# Mutating a nanobody against an acidic site on an SMI1/KNR4 family protein

A surface rich in carboxylates is hard to bind, because each one that is covered gives up water and needs a polar partner in return. The site considered here, on an SMI1/KNR4 family protein from Eubacteriales, mixes such groups with nonpolar side chains and exposed loop backbone.

Target sequence: MNESILEILKKMDKETPATKIMIEKVEKEWNISLPCEYKQLILFSNGIEGPIGKANYLSIWPINELIELNQEYAVDEFLPGIKYFGSDGGDMAYGFEFDHDRTTIIEIPFDSINKEEVKKYGESFFEFLIENNK

Starting nanobody: QVQLVESGGGLVQAGGSLRLSCAASGYTDSRLPMGWYRQAPGKERELVAGIGRSEYAKYYADSVKGRFTISRDNAKNTVYLQMNSLKPEDTAVYYCAATERPGWTGLYWGQGTQVTVSS

Predicted structure:
């Protein structure tokens, strides 16, 4: 991970690193490949949480909680192709949108019932982190 | 049947900290969704923080985000609100709330605990 990402992580509450087996379980269950940069973060810290940037808040959930959390929010029912990985600590969920070989980082209100309110950050998880840190 | 007992309120100077506790009893689900509301004199009761069945399903109002932290001890059936960097505007009666129903409906309420932040 580059110095910019490490600087962000120093300021966040961190967890014990995830194992590769924990990641593979989610990838198999969802029949998807998680973004490489996201996996690097999770192998460094199984989730992070706290204030970020000037006025933002970021929660990235532990990978072993993702399946249950996505079920709790009924993500598959309302938002096919999307999986949540975290939140802004309030009304906005952060997620991955899987489309063939492409994975996009997105933001959407938790109370959305379709994809009309999706906002896209792009395909780089580290750029998503850098943008939240501004 | 669900009973909620708050504690930890009091008088504190601006910039100080308090930790509220809410002990829940009278239910069978150890991960009951719970939250904290507050009501200042002359204002409507507002949701301050919430925690779902997963401890990672958390909500904070914009006015407290980064200053307050909600957490749960499942072994004690107790939810905490750690309130840091308190401001006079945080002065209110704080109420614990819980629900056994989906969609944050059918709320059970505690009696409330007063938090007063002096300037």
């Amino acid at each position: 991970m580059n110095e910019s990402i490490l600087e962000i992580l120093k300021k966040m509450d961190k967890e014990t690193p995830a194992t590769k087996i924990m990641i593979e379980k989610v990838e198999k269950e969802w029949n998807i490949s998680l973004p490489c940069e996201y996996k690097q973060l999770i192998l460094f810290s199984n989730g992070i949480e706290g204030p970020i940037g000037k006025a933002n808040y970021l929660s990235i959930w532990p990978i072993n909680e993702l399946i249950e959390l996505n079920q709790e929010y009924a993500v598959d029912e309302f938002l096919p192709g999307i999986k949540y990985f975290g939140s802004d600590g309030g009304d906005m969920a952060y997620g991955f949108e899987f489309d063939h070989d492409r994975t996009t980082i997105i933001e959407i209100p938790f109370d959305s019932i379709n994809k009309e309110e999706v906002k896209k950050y792009g395909e780089s998880f580290f750029e998503f982190l850098i943008e939240n840190n501004k | 049947q669900v009973q909620l007992v708050e504690s930890g309120g009091g008088l504190v100077q601006a910039g100080g900290s308090l930790r509220l506790s809410c002990a829940a009893s009278g239910y069978t689900d150890s991960r009951l969704p719970m939250g904290w509301y507050r009501q200042a004199p002359g204002k409507e009761r507002e949701l301050v923080a919430g925690i779902g069945r997963s401890e990672y399903a958390k909500y904070y109002a914009d006015s407290v985000k980064g200053r307050f932290t909600i957490s749960r001890d499942n072994a004690k059936n107790t939810v905490y609100l750690q309130m840091n960097s308190l401001k006079p505007e945080d002065t209110a009666v704080y109420y614990c709330a819980a629900t056994e129903r989906p969609g944050w409906t059918g709320l059970y309420w505690g009696q409330g605990t007063q938090v007063t932040v002096s300037s």

Numbering runs sequentially along each chain and follows no antibody scheme. All structures and binding changes are computational predictions, not experimental observations.

Initially, the nanobody's CDR2 lies against a helical stretch of the target, from Glu65 to Tyr73, and the neighbouring strand and loops. CDR1 adds a salt bridge, while framework residues Tyr60 and Lys65 meet target Tyr57, Asp88 and Gly89. Each trial mutates the current lead, beginning with this design, and is compared with it.

## Trial 1: Y56F, R101S and G103F

With Y56F in CDR2 and R101S and G103F in CDR3, the nanobody is predicted to bind worse. Binder Tyr56 makes a backbone hydrogen bond with target Trp61 and rests against Pro62 and Glu65, whereas neither CDR3 residue has a steady contact. The variant cannot be placed reliably, so contacts do not explain the loss.

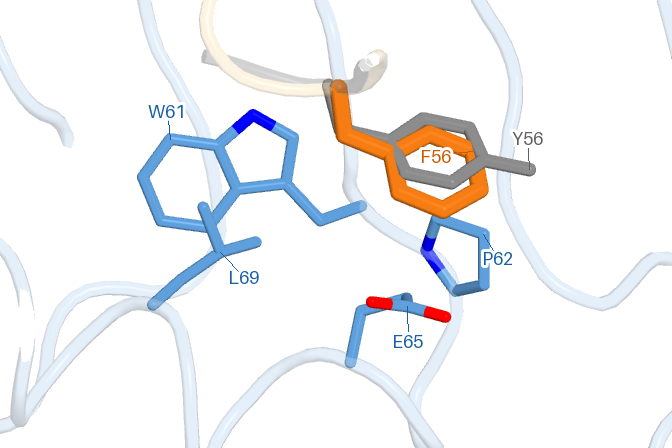
Y56F overlaid on the earlier pose, with the old side chain gray, the new one orange, and target Trp61, Pro62, Glu65 and Leu69 blue. These views use one predicted model apiece and draw its polar contacts as dashes; the text goes by what most predictions agree on, which may be fewer bonds.

## Trial 2: K58R

The CDR2 mutant K58R is predicted to bind worse. Binder Lys58 forms a salt bridge with Glu49 on a target strand. Arginine keeps the charge, so its longer, broader side chain may fit poorly, although the mutant's pose is too uncertain to confirm this.

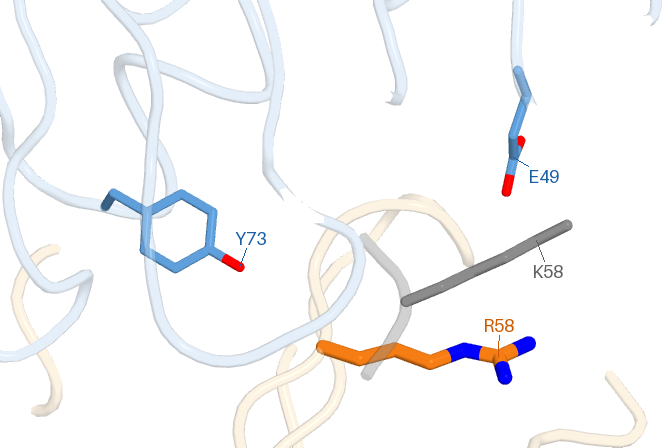
K58R with target Glu49 and Tyr73.

## Trial 3: R31N, S54Y and Y56L

Combining R31N in CDR1 with S54Y and Y56L in CDR2 gives a variant predicted to bind worse. It removes the charge that pairs binder Arg31 with target Glu68, enlarges the residue beside target Leu69, and takes away the ring lying on target Pro62. No dependable pose emerges, and any of these changes could be responsible.

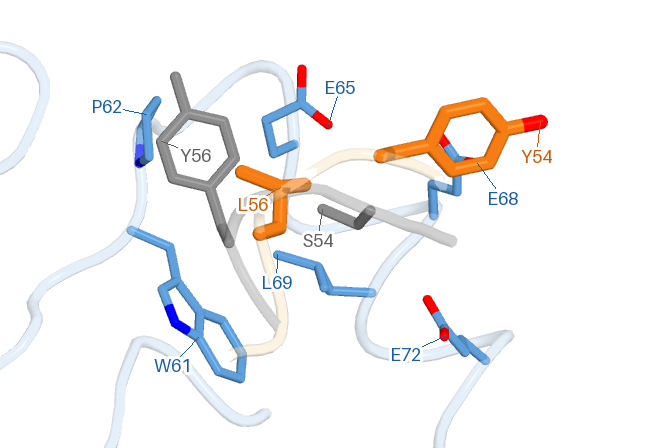
Y56L and S54Y overlaid on the earlier pose, near target Trp61, Pro62, Glu65 and Leu69.

## Trial 4: S54Y and K58L

Predicted binding is worse for S54Y with K58L. Leucine cannot replace the lysine's salt bridge to target Glu49, and tyrosine may crowd target Leu69 where serine fits. Both explanations are inferences, since the mutations come together and the complex is poorly defined.

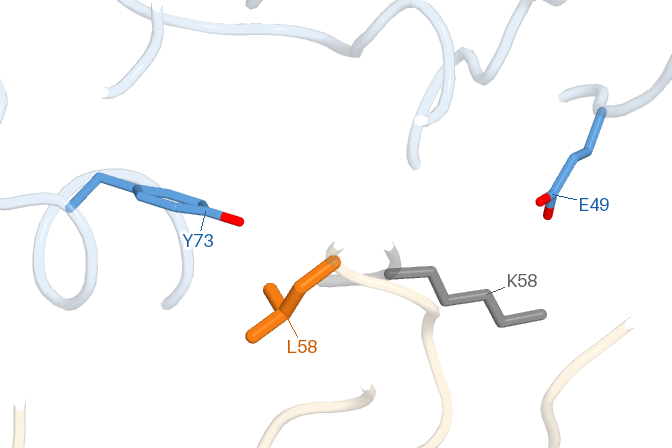
K58L overlaid on the earlier pose, with target Glu49 and Tyr73.

## Trial 5: R53Q, S54N and Y59Q

The CDR2 triple mutant R53Q, S54N and Y59Q is predicted to bind worse. In the current lead, Arg53 only grazes target Glu72, Ser54 touches target Leu69, and Tyr59 covers target Gly90. Losing a positive charge or a flat ring could be costly, but without a trustworthy pose the cause stays open.

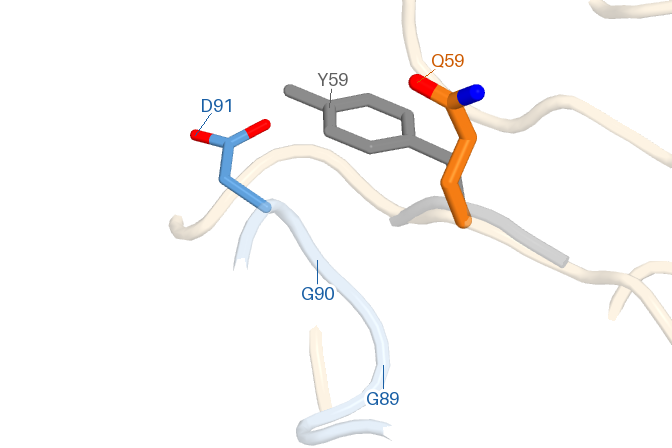
Y59Q overlaid on the earlier pose, beside target Gly89, Gly90 and Asp91.

## Trial 6: R53L, A57T and Y59G

Together, R53L, A57T and Y59G make predicted binding worse, and the starting design remains the current lead. Leucine removes a charge near target Glu72, threonine adds a branch where binder Ala57 meets target Tyr73, and glycine deletes the ring over target Gly90. Glycine might also loosen CDR2, though the variant's placement is unresolved.

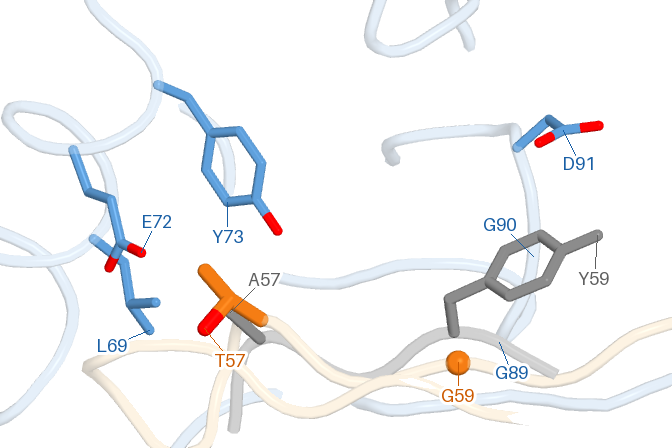
A57T and Y59G overlaid on the earlier pose, near target Leu69, Tyr73, Gly89 and Gly90.

## Trial 7: A57D

With A57D alone, the nanobody is predicted to bind far better, and this variant becomes the current lead. Binder Ala57 simply touches target Tyr73. Aspartate keeps that contact, hydrogen-bonds to the same tyrosine and reaches target Leu69. Nearby, binder Ser54 gains a hydrogen bond to target Glu65.

The new carboxylate lies close to the like charge of target Glu72. The added bonds and packing apparently outweigh that repulsion, suggesting that a side chain's immediate partner can matter more than the site's overall charge.

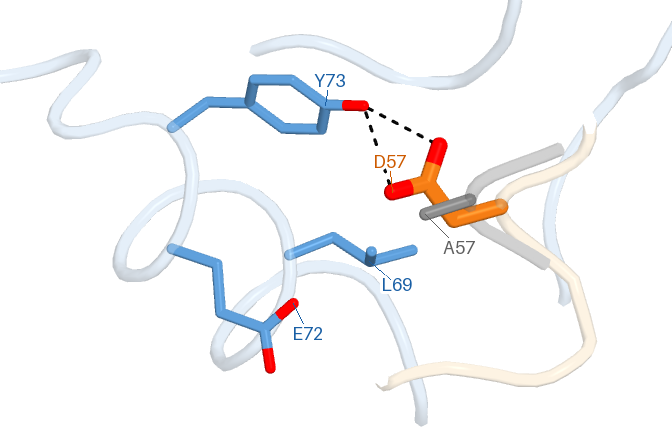
A57D with target Leu69, Glu72 and Tyr73.

## Trial 8: P102L

P102L in CDR3 leaves predicted binding about the same and is not kept. Neither proline nor leucine holds a persistent contact with the target here, so the larger nonpolar side chain seems to have nothing to cover.

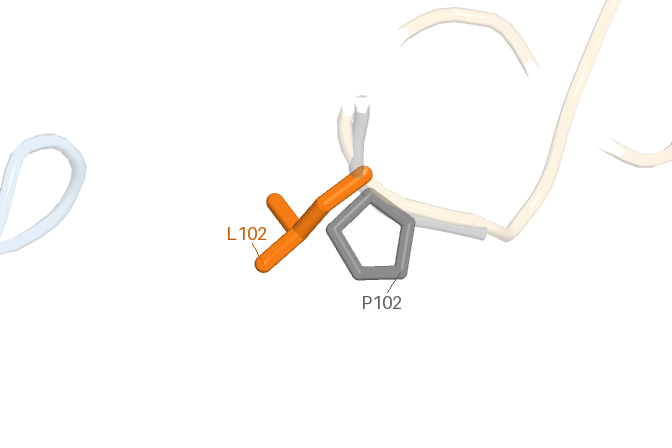
P102L, with no target residue near enough to draw.

## Trial 9: Y56M

The Y56M mutant is predicted to bind far worse. Binder Tyr56 lies against target Pro62 and Glu65, and with methionine no convincing pose is found. Aromatic rings often stack well on proline, and a flexible chain probably cannot supply the same broad face.

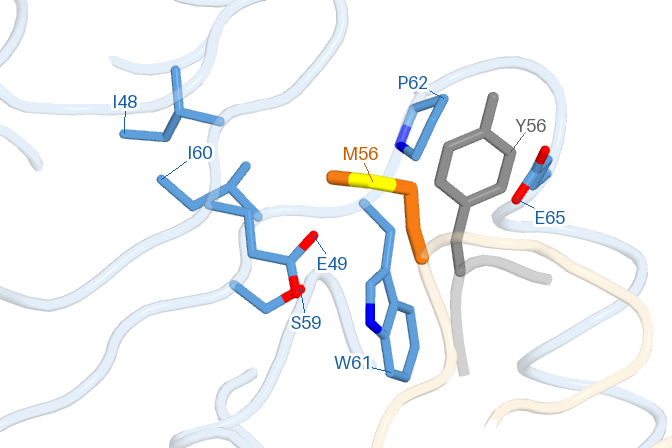
Y56M with target residues including Glu49, Trp61, Pro62 and Glu65.

## Trial 10: K58N

Far worse binding is predicted for K58N. Asparagine is short and neutral, so it cannot preserve the salt bridge to target Glu49, and the binding arrangement becomes uncertain. Alongside the arginine result, this suggests that both the charge and the shape of lysine matter.

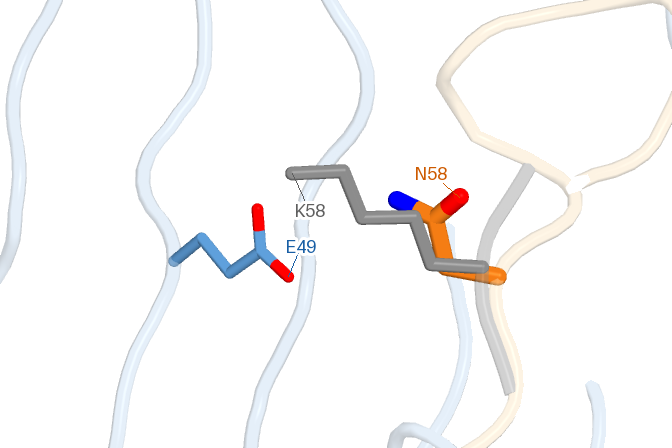
K58N overlaid on the earlier pose, with target Glu49.

## Trial 11: Y56E

Y56E yields a nanobody predicted to bind far worse. It replaces the ring on target Pro62 with a carboxylate that would sit near target Glu65. Lost packing and repulsion are plausible causes, though no reliable structure shows them. The similar result with neutral methionine suggests that losing the ring may suffice.

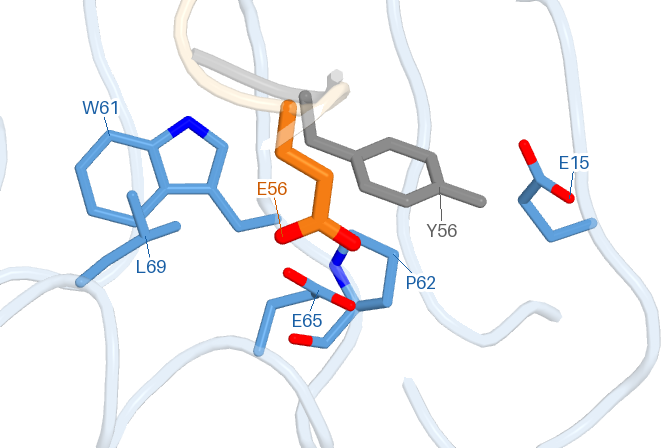
Y56E overlaid on the earlier pose, with target Glu15, Trp61, Pro62, Glu65 and Leu69.

## Trial 12: S54N and Y59H

The double mutant S54N and Y59H is predicted to bind better, and both mutations join A57D in the current lead. Binder Asn54 retains serine's hydrogen bond to target Glu65 and contact with Leu69, while its longer amide also touches and hydrogen-bonds to Glu68. Where binder Tyr59 merely covers target Gly90, His59 hydrogen-bonds to that residue's backbone and to target Tyr73, and rests against Phe110.

Both side chains seem suited to bridging polar groups, but their contributions cannot be separated. S54N also appears in trial 5, which shows that an unfavorable combination need not rule out each of its members.

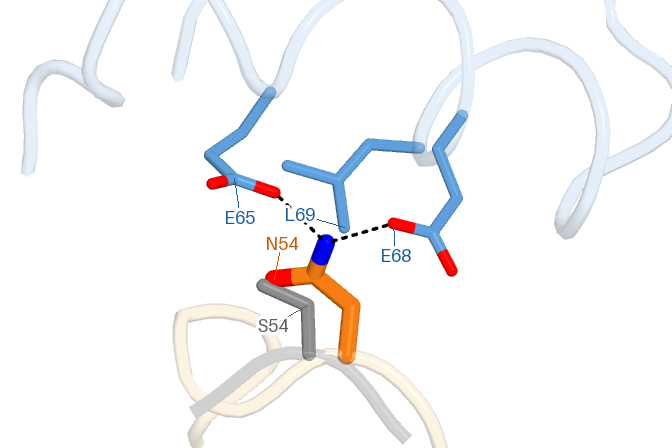
S54N with target Glu65, Glu68 and Leu69.

## Trial 13: Y56F, R101S and G103F

On the current lead, Y56F, R101S and G103F give a variant predicted to bind better, and all three are carried forward. Binder Phe56 preserves the backbone hydrogen bond with target Trp61 and the packing against Pro62 and Glu65, so the tyrosine hydroxyl appears dispensable. In CDR3, Ser101 has no steady contact, like the arginine before it, while Phe103 gains one with target Asp111.

No single mutation can be credited. The same set is unfavorable in trial 1, so context matters: perhaps the revised CDR2 now holds the nanobody where these changes can help.

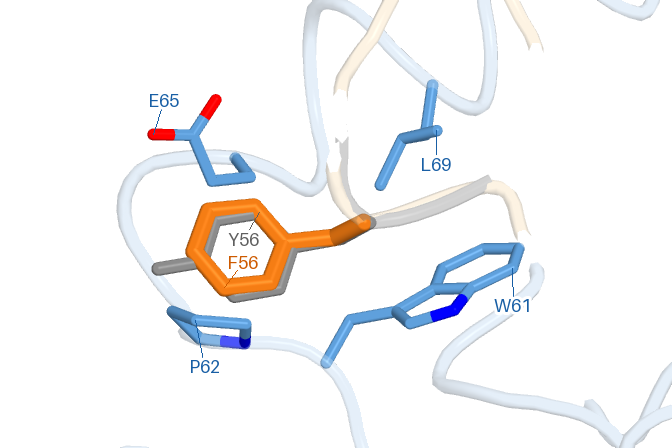
Y56F with target Trp61, Pro62, Glu65 and Leu69.

## Trial 14: D57L

After D57L, the nanobody is predicted to bind far worse. Binder Asp57 sits against target Leu69 and Tyr73 and hydrogen-bonds to the latter. Leucine is roughly similar in shape but cannot accept that bond, and the mutant has no well-defined pose. The benefit of aspartate therefore probably comes from its polar group more than its bulk.

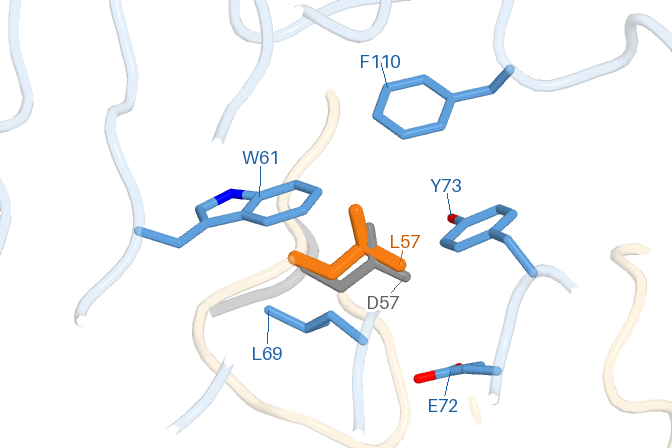
D57L with target Trp61, Leu69, Glu72, Tyr73 and Phe110.

## Trial 15: R31I and P102L

Predicted binding is essentially unchanged by R31I with P102L, and neither is adopted. Binder Ile31 loses the arginine's salt bridge to target Glu68. Binder Leu102 settles against target Glu72 and Tyr73, which proline now only brushes. The loss and gain may cancel, or both may be minor.

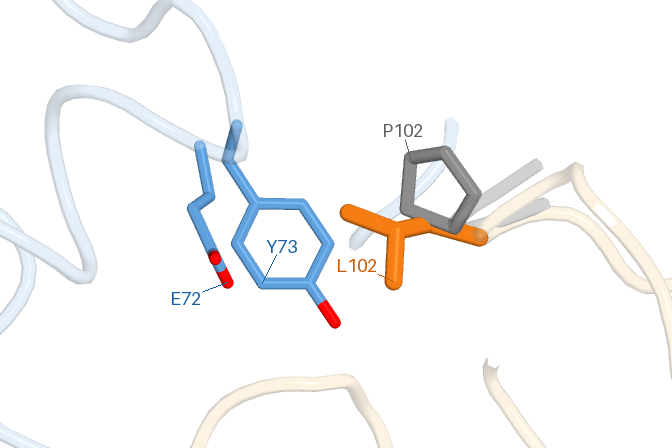
P102L with target Glu72 and Tyr73.

## Trial 16: P102L and W104F

The CDR3 variant carrying P102L and W104F is predicted to bind about as well as the current lead, which stays in place. Here binder Leu102, like proline, only skims target Glu72 and Tyr73, and neither aromatic residue at position 104 engages the target steadily. Binder Arg53 loses its packing against target Glu72 without an evident net cost.

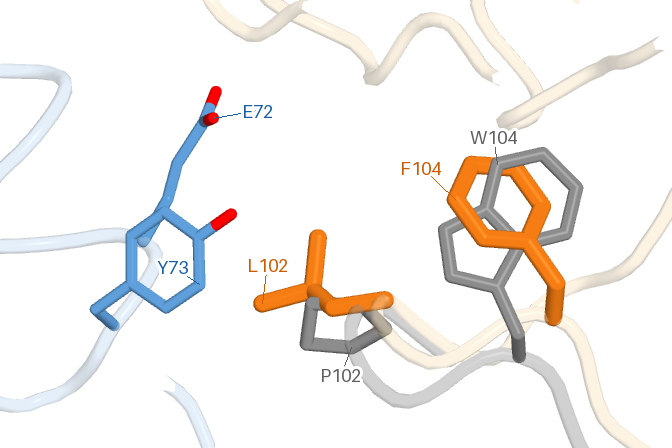
P102L and W104F with target Glu72 and Tyr73.

## Trial 17: P33A and E55K

P33A in CDR1 and E55K in CDR2 make little difference to predicted binding and are not retained. Neither position has a lasting target contact before or after mutation. Reversing a negative charge might seem attractive against an acidic site, but it appears to offer little without a direct partner.

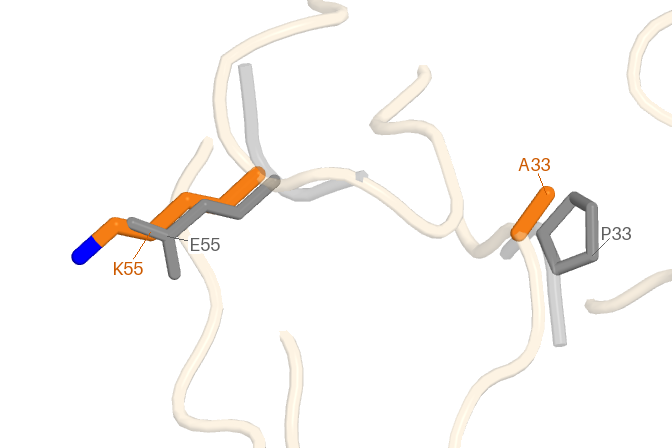
P33A and E55K, with no target residue near enough to draw.

## The design carrying S54N, Y56F, A57D, Y59H, R101S and G103F

The best design overall comes from trial 13. It is predicted to bind far better than the starting nanobody, and its interface is modelled with confidence.

Final sequence: QVQLVESGGGLVQAGGSLRLSCAASGYTDSRLPMGWYRQAPGKERELVAGIGRNEFDKHYADSVKGRFTISRDNAKNTVYLQMNSLKPEDTAVYYCAATESPFWTGLYWGQGTQVTVSS

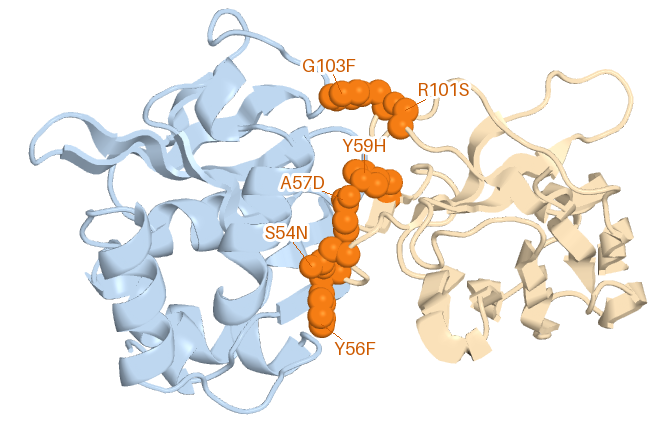
The final complex, with the target pale blue, the binder pale orange, and side chains that differ from the start as orange spheres.

## What this target wants from a binder

The predictions favor an interface carried by CDR2, with polar groups matched to particular partners. The clearest preferences are aspartate at binder position 57 to hydrogen-bond with target Tyr73, an aromatic ring at 56 against target Pro62 and Glu65, and lysine at 58 opposite target Glu49. Binder Asn54 and His59 are favored as a pair, the amide linking target Glu65 and Glu68 and the imidazole linking target Tyr73 and the Gly90 backbone.

Around this core, binder Arg31 and Arg53 form salt bridges with target Glu68 and Glu72, respectively, and binder Phe103 touches target Asp111, although none is tested alone. Framework Tyr60 and Lys65, which are never mutated, hydrogen-bond to the target backbone at Gly89 and Asp88.

The predictions argue against removing the ring at binder position 56, putting a nonpolar side chain at 57, or replacing Lys58, even with arginine. Tyrosine at 54 is also suspect, though it occurs only in combinations. Extra positive charge or nonpolar bulk that does not reach the target is expected to bring little benefit.